The target is an AAA+ ATPase domain-containing protein from Mycobacteriaceae.

Target sequence: MTANTSTLSVPVGVTPAGEQLTVDLRRNSAVLVAGIAGSGKSAMLRRMRYSLERQLDTDHLFHAQGIRAGADAVILAARDELRRRLREPSRIDAGPTVLFVDDYGVLCIARRGGDELVRAIEEISIKGRAAGVHLVLATQGTEGLGRALLMNLSTRIVVGRLVHPVTTNVFSDGERELIADAGITHIGRGGGVLIGTDGRPTPFAALPL

Starting minibinder sequence: MTALEKFLEKVKREGGKMTFEEFKKEFEEAFEKWLEEVEEKDGDGEELRSTSEFWFQDAKRLWKKS

Predicted complex (target, then binder):
């Protein structure tokens, strides 16, 4: 019987080694994609979703954008699936669920203090790996990126220019030193930098859609 | 190490001794060789041609800091 536990990879770009840079969501269950307006965050998320359409049942592929109509229902459905799987572990093998949240800062500005949607996203970031419910979160600004959420977003990608305050809110002082030491100073349009769980920065060029 | 990786390392080490014309010519040679290397390994090297401007600007920023 072929298990549905193989890699669940999403594309990020190509490295100077000529290798496709990907993130395996089974190992890196909560991913942050940050960057200024026009940097390519939404294009990257679209590319990831397109890739996932070939890897999972699209009924389990959820996409919310800011406060657009239906975003709350989508986020809560992903949280409800997480909670159901945690109560009934035999259902985890129903296949992976992936929630994309674009424009998270817009959501946080519109939904303040104790908001159910924000708590749902945080719950997924904390508990999702064990339940096969994964999170890709994109943001331009820093709203809602508290310390606890950032700690759970262990794979972090900045697309576009590496400018304050984006890089300072996403990467630690030590990580920024590693970026500088590697000579990664101004990633421009069409690429970015990823730091995953190994803590090493990887520059990449984005692939066309 | 690919030709692109070698070129980036050279620019980091010796960029201050390169004129812009030397930098540009060496980038172009390294990038084309890089495409060939990827094509030989995986058969999709030409798909990476669209990344030329990105890698050129990335290398140029490194060169300017040298």
């Amino acid at each position: 019987m072929t298990a549905n536990t193989s890699t669940l990879s999403v594309p990020v770009g190509v490295t100077p080694a000529g290798e496709q840079l990907t993130v395996d969501l089974r190992r890196n269950s909560a991913v942050l994609v940050a960057g200024i307006a026009g940097s390519g965050k939404s294009a990257m998320l679209r590319r990831m979703r397109y890739s996932l359409e070939r890897q999972l049942d699209t009924d389990h592929l959820f996409h919310a954008q800011g406060i657009r109509a239906g975003a709350d229902a989508v986020i809560l459905a992903a949280r409800d699936e997480l909670r159901r799987r945690l109560r009934e572990p035999s259902r985890i093998d129903a296949g992976p669920t992936v929630l994309f949240v674009d424009d998270y800062g817009v959501l946080c500005i519109a939904r303040r203090g104790g908001d159910e949607l924000v708590r749902a996203i945080e719950e997924i970031s904390i508990k999702g790996r064990a339940a096969g419910v994964h999170l890709v979160l994109a943001t331009q600004g820093t709203e809602g990126l508290g310390r606890a959420l950032l700690m759970n977003l262990s794979t972090r990608i900045v697309v576009g220019r590496l400018v304050h305050p984006v890089t300072t809110n996403v990467f630690s002082d030590g990580e920024r030193e590693l970026i500088a030491d590697a000579g990664i100073t101004h990633i421009g349009r069409g690429g970015g930098v990823l730091i995953g769980t190994d803590g090493r920065p990887t520059p990449f060029a984005a692939l066309p859609l | 190490m690919t030709a692109l990786e070698k070129f980036l390392e050279k620019v980091k080490r010796e960029g201050g001794k390169m004129t812009f014309e030397e930098f540009k010519k060496e980038f172009e040679e390294a990038f084309e060789k890089w495409l060939e290397e990827v094509e030989e390994k995986d058969g999709d090297g030409e798909e990476l041609r669209s990344t030329s401007e990105f890698w050129f600007q990335d290398a140029k920023r490194l060169w300017k800091k040298s």

All structures and effects described here are computed predictions, and real binding may differ.

## Mutant 1: L4M

L4, in the binder's first helix, rests against P16 in a target loop. The binder bearing L4M is predicted to fall far short of its parent, the starting design. It has no reliable bound pose, so we cannot assign contacts to the methionine. Both residues are hydrophobic, which suggests that leucine's shape or lower flexibility matters.

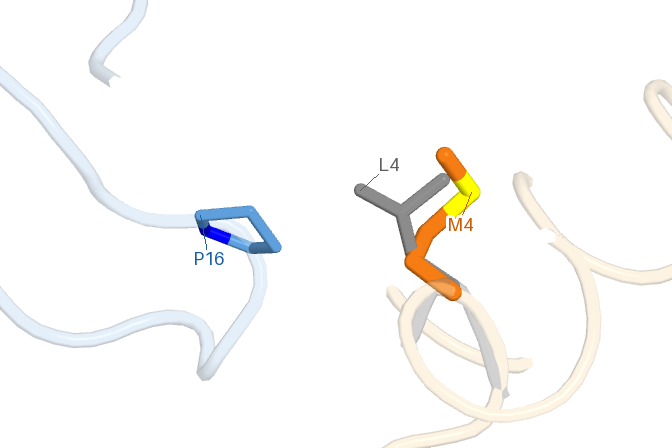
L4M laid onto the parent's pose near target P16, with the old side chain gray, the new one orange and the target residue blue. Throughout, dashed lines are the polar contacts of just the one model drawn; the description keeps to bonds found in a majority of the models.

## Mutant 2: L4I

L4I keeps the volume of the leucine touching target P16 but moves its branch next to the backbone. Predicted affinity drops steeply relative to the parent. Again the binder cannot be placed with confidence. Isoleucine may present a poorer surface to the proline ring, or sit less comfortably in the helix.

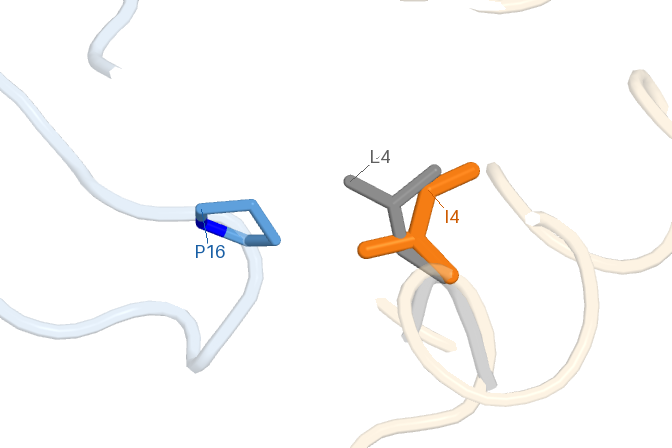
L4I superimposed on the parent's pose beside target P16.

## Mutant 3: F54V

F54V shrinks a residue in the binder's third helix whose ring lies across target G190, G191, F204 and A205. The result is modelled as a much looser binder, with no dependable pose. Glycines leave backbone accessible to a flat ring, and valine is probably too short to cover that surface.

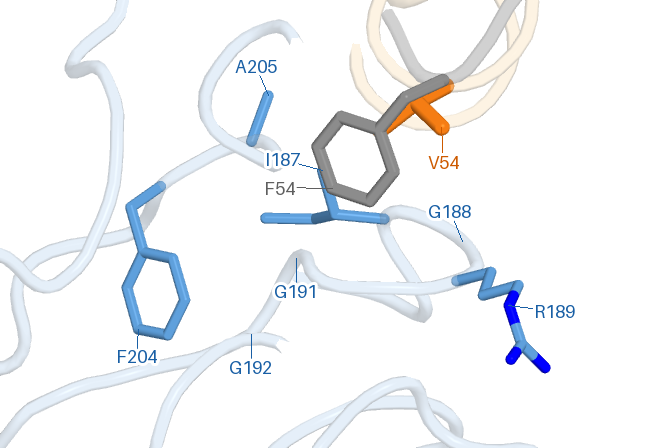
F54V with target I187, G188, R189, G191, G192, F204 and A205.

## Mutant 4: L4Y

L4Y replaces the leucine against target P16 with a phenol ring. Introducing it is expected to lower binding sharply. Aromatic rings often stack well on proline, but no convincing complex emerges here. The space may be unable to take so large and rigid a side chain.

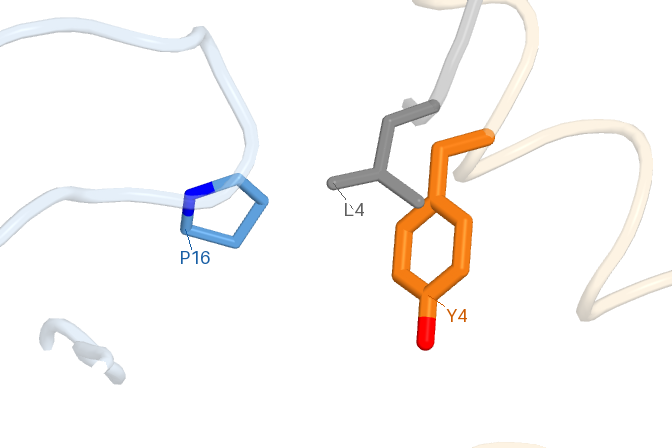
L4Y next to target P16.

## Mutant 5: D58Y

D58, one turn along the binder's third helix from F54, only grazes target H186. The binder bearing D58Y outperforms the parent in the prediction. The tyrosine reaches target I184 and P203, and the gain plausibly comes from covering nonpolar surface that a short, charged aspartate cannot use. This mutant becomes the parent.

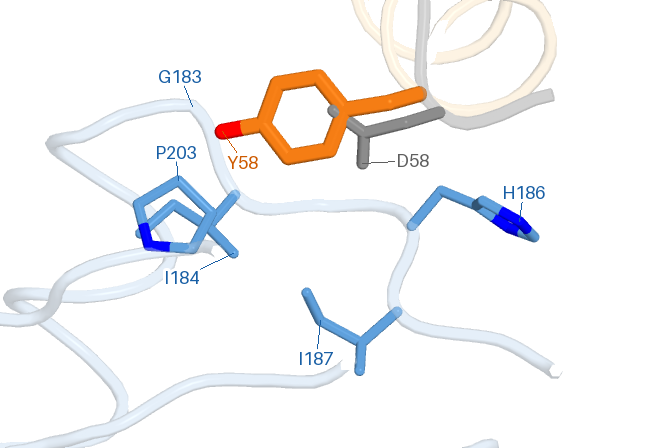
D58Y among target G183, I184, H186, I187 and P203.

## Mutant 6: L4F

L4F offers target P16 a ring without a hydroxyl in place of the leucine it normally meets. Computed affinity falls far below the parent's, and the binding mode is uncertain. Since phenylalanine and tyrosine both fare badly, ring size or shape is a likelier problem than the hydroxyl.

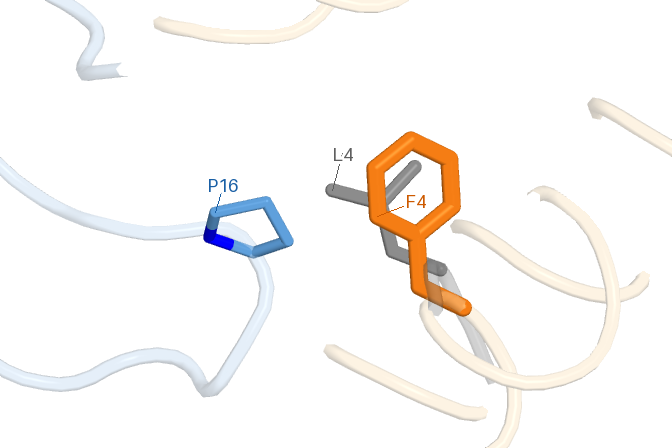
L4F alongside target P16.

## Mutant 7: L4V

L4V shortens that same leucine at target P16 by one carbon. The mutant is predicted to bind more loosely than the parent. Valine still touches P16, and binder F54 gains a contact with target I187, so the contacts alone do not explain the loss. Perhaps valine fits without filling the space, whereas the larger replacements have unsuitable shapes. Leucine stays.

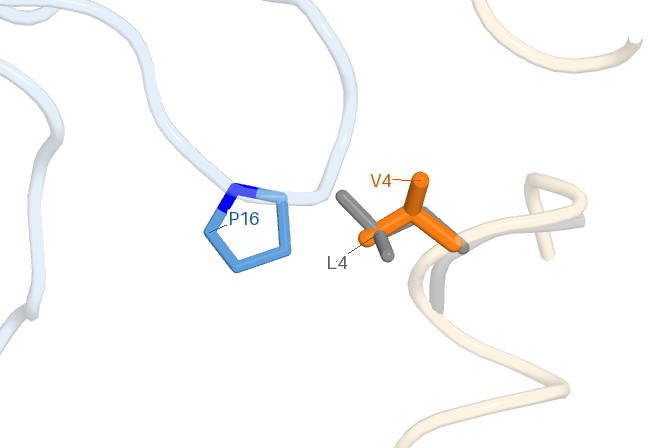
L4V with target P16.

## Mutant 8: D44Y

D44, early in the binder's third helix, makes no consistent contact with the target. Introducing D44Y is expected to raise binding. The tyrosine hydrogen-bonds to the backbone of target G18 and lies against Q20. Its length probably lets it extend the interface to a strand that aspartate cannot reach. D44Y joins D58Y in the parent.

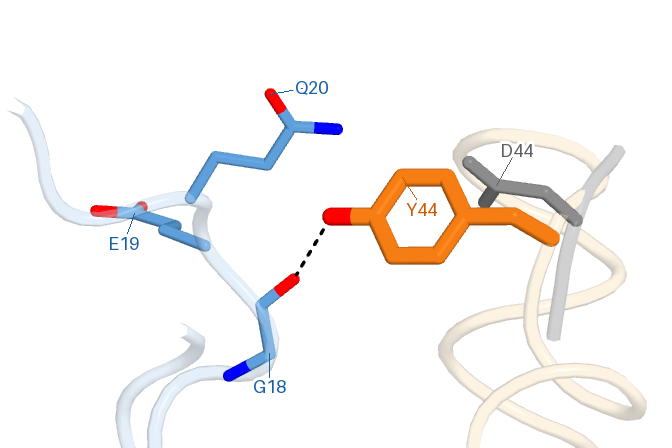
D44Y beside target G18, E19 and Q20.

## Mutant 9: E5L

E5, in the binder's first helix, lies against target P16 and A17. The binder bearing E5L is predicted to underperform the parent. Leucine keeps the P16 contact but loses A17, while binder R61 gains a hydrogen bond to the backbone of target H186. Glutamate may suit this spot because its methylenes can touch the loop while its charged tip stays solvated.

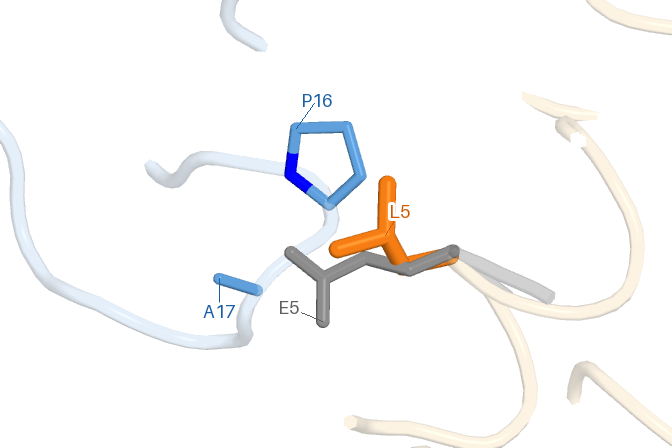
E5L near target P16 and A17.

## Mutant 10: V38S

V38S puts a small polar residue in the binder's second helix, where valine contacts target G18. Modelled affinity decreases greatly. Serine hardly reaches G18, and binder Y44 loses its hydrogen bond to that glycine's backbone. Valine may therefore help hold the local arrangement that the tyrosine needs.

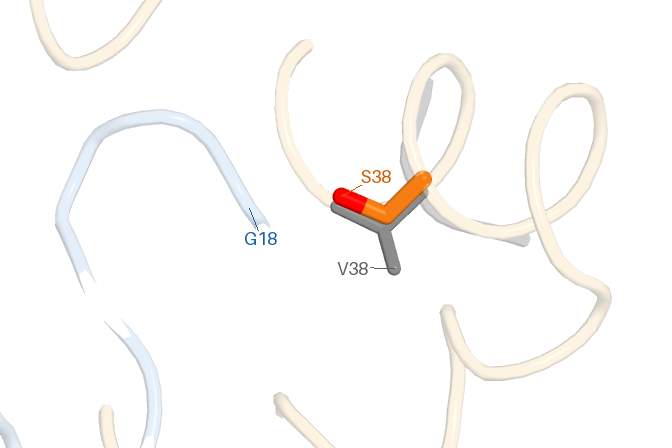
V38S next to target G18.

## Mutant 11: V38A

V38A trims the valine at target G18 down to a methyl side chain. This gives a looser predicted binder than the parent. Alanine has no persistent target contact, and a new salt bridge from binder K41 to target E19 apparently does not compensate. The penalty is smaller than with serine, perhaps because alanine is nonpolar and favors a helix.

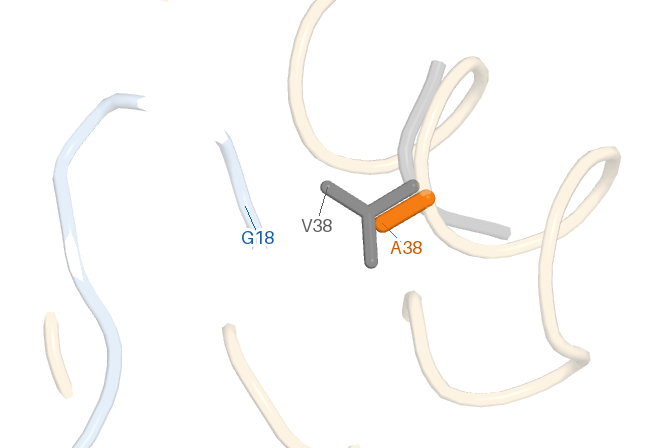
V38A with target G18.

## Mutant 12: E5K

E5K reverses the charge of the binder residue touching target P16 and A17. The mutation is expected to weaken binding severely. Lysine only brushes P16, and binder K12 loses a hydrogen bond to the backbone of target A182. As with leucine, reduced contact with the loop may be responsible, and the positive charge could also unsettle an already lysine-rich helix.

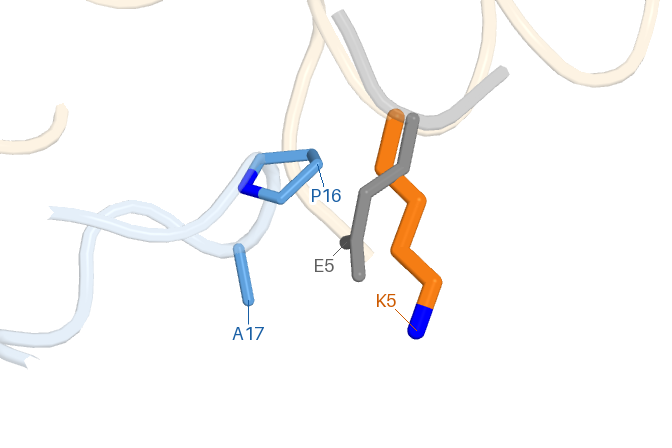
E5K beside target P16 and A17.

## Mutant 13: R61S

R61, late in the binder's third helix, leans on target T185. The binder bearing R61S is predicted to do better than the parent. Serine contacts target H186 instead. That exchange does not obviously explain the gain, though a small residue may let the loop settle without having to confine a long, flexible arginine. R61S is carried forward with D44Y/D58Y.

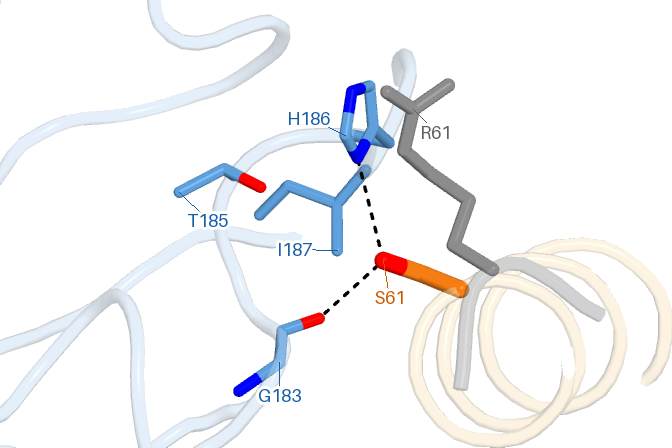
R61S with target G183, T185, H186 and I187.

## Mutant 14: K65R

K65R keeps the positive charge near the binder's C terminus, where lysine skims target A180. Computed affinity roughly matches the parent's. Arginine rests against target T185, but a contact at a presumably mobile helix end may be worth little. The parent keeps its lysine.

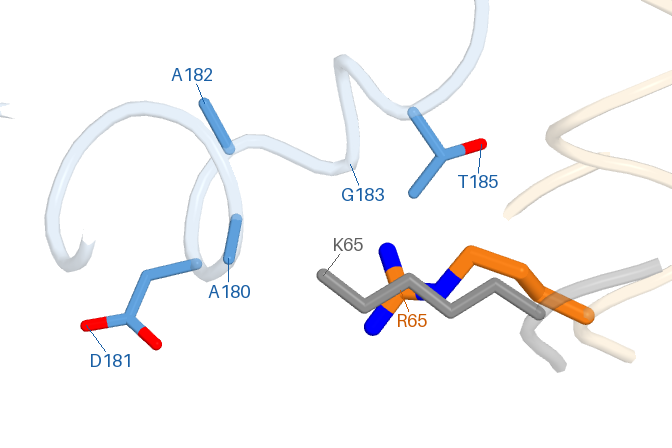
K65R near target A180, D181, A182, G183 and T185.

## Mutant 15: V38M

V38M lengthens a binder side chain that, in the current parent, only lightly touches target G18. The mutant is modelled as a far looser binder. Methionine does sit against G18, but binder W34 loses its contact there and binder Y44 loses its hydrogen bond. It seems to crowd out its neighbors. Taken with serine and alanine, this points to a need for a nonpolar residue of about valine's size.

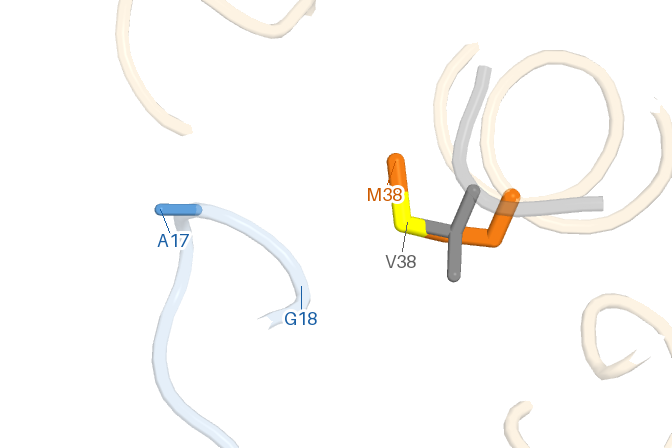
V38M alongside target A17 and G18.

## Mutant 16: S50L

S50, in the binder's third helix, makes glancing contact with target P208. Introducing S50L is expected to leave binding about where it was. Leucine meets the proline more fully, but the site may be too exposed for this to pay off. The mutation is not kept.

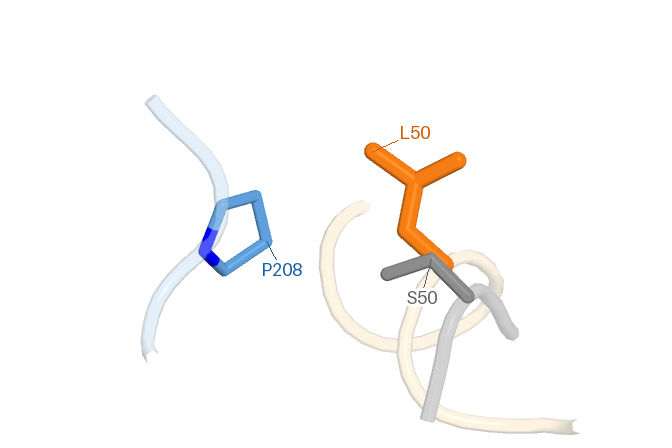
S50L next to target P208.

## Mutant 17: L48Q

L48, in the binder's third helix, sits against V14 on a target strand. The binder bearing L48Q performs far worse than the parent in the prediction. Glutamine still touches V14, but the hydrogen bond from binder Y44 to target G18 disappears. A polar amide is probably a poor partner for valine and may disturb the tyrosine one turn away.

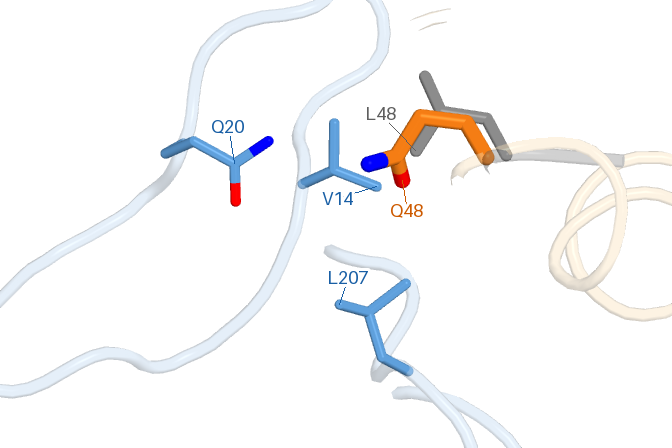
L48Q with target V14, Q20 and L207.

## Mutant 18: K65W

K65W puts a large aromatic ring where the binder's lysine just reaches target A180. Predicted affinity is about level with the parent's. Tryptophan makes only a faint contact with target T185. As with arginine, this suggests that the position lies outside the main interface, and the parent is unchanged.

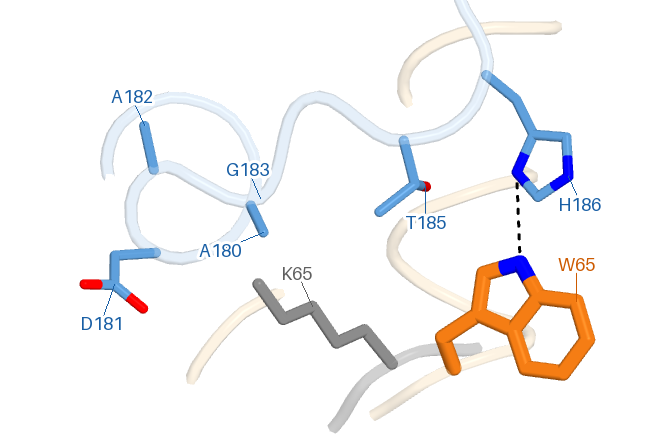
K65W near target A180, D181, A182, G183, T185 and H186.

## The final design

The best design of the series is D44Y/D58Y/R61S. It is predicted to bind far better than the starting design, and its interface is modelled with confidence.

Final sequence: MTALEKFLEKVKREGGKMTFEEFKKEFEEAFEKWLEEVEEKDGYGEELRSTSEFWFQYAKSLWKKS

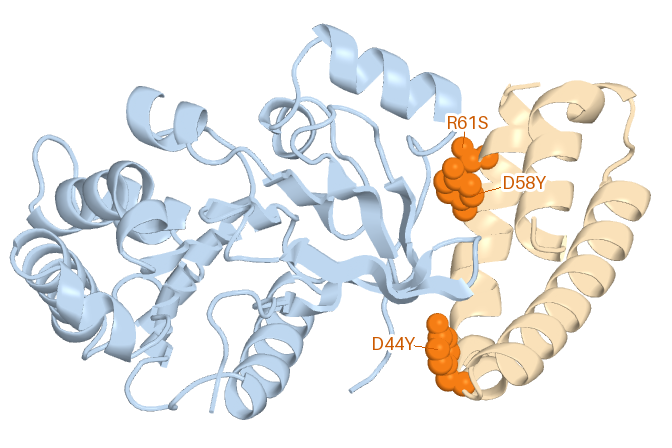
The whole final complex, with the target pale blue, the binder pale orange and the side chains of D44Y/D58Y/R61S as orange spheres.

## What the target wants from a binder

The predictions favor a largely nonpolar interface, supported by hydrogen bonds to the target's backbone. One center is target P16, surrounded by binder L4, E5, L8 and W55, with binder T2 and W34 bonding to its backbone. Position 4 prefers leucine to every shorter, longer, differently branched or aromatic residue tried. Position 5 prefers glutamate to leucine and especially to lysine.

Along the adjoining target strands, the favored binder has a tyrosine at 44 to reach G18 and Q20, a hydrophobic leucine at 48 against V14, and a compact valine at 38. These positions appear coupled, since V38S, V38M and L48Q each lose the Y44 hydrogen bond and carry a large predicted penalty.

The other center is the target surface around I184, I187, G190, G191 and P203 to A205, covered by the binder's aromatic F54, W55 and Y58. The mutants support a large ring at 54 and 58, while the case for W55 rests on its contacts alone. Nearby, serine is favored over arginine at binder position 61, and the changes tried at 50 and 65 make little difference. Above all, the predictions argue against reshaping the binder's L4, shrinking F54, reversing the charge at 5, making 38 or 48 polar, or adding bulk at 38 at its neighbors' expense.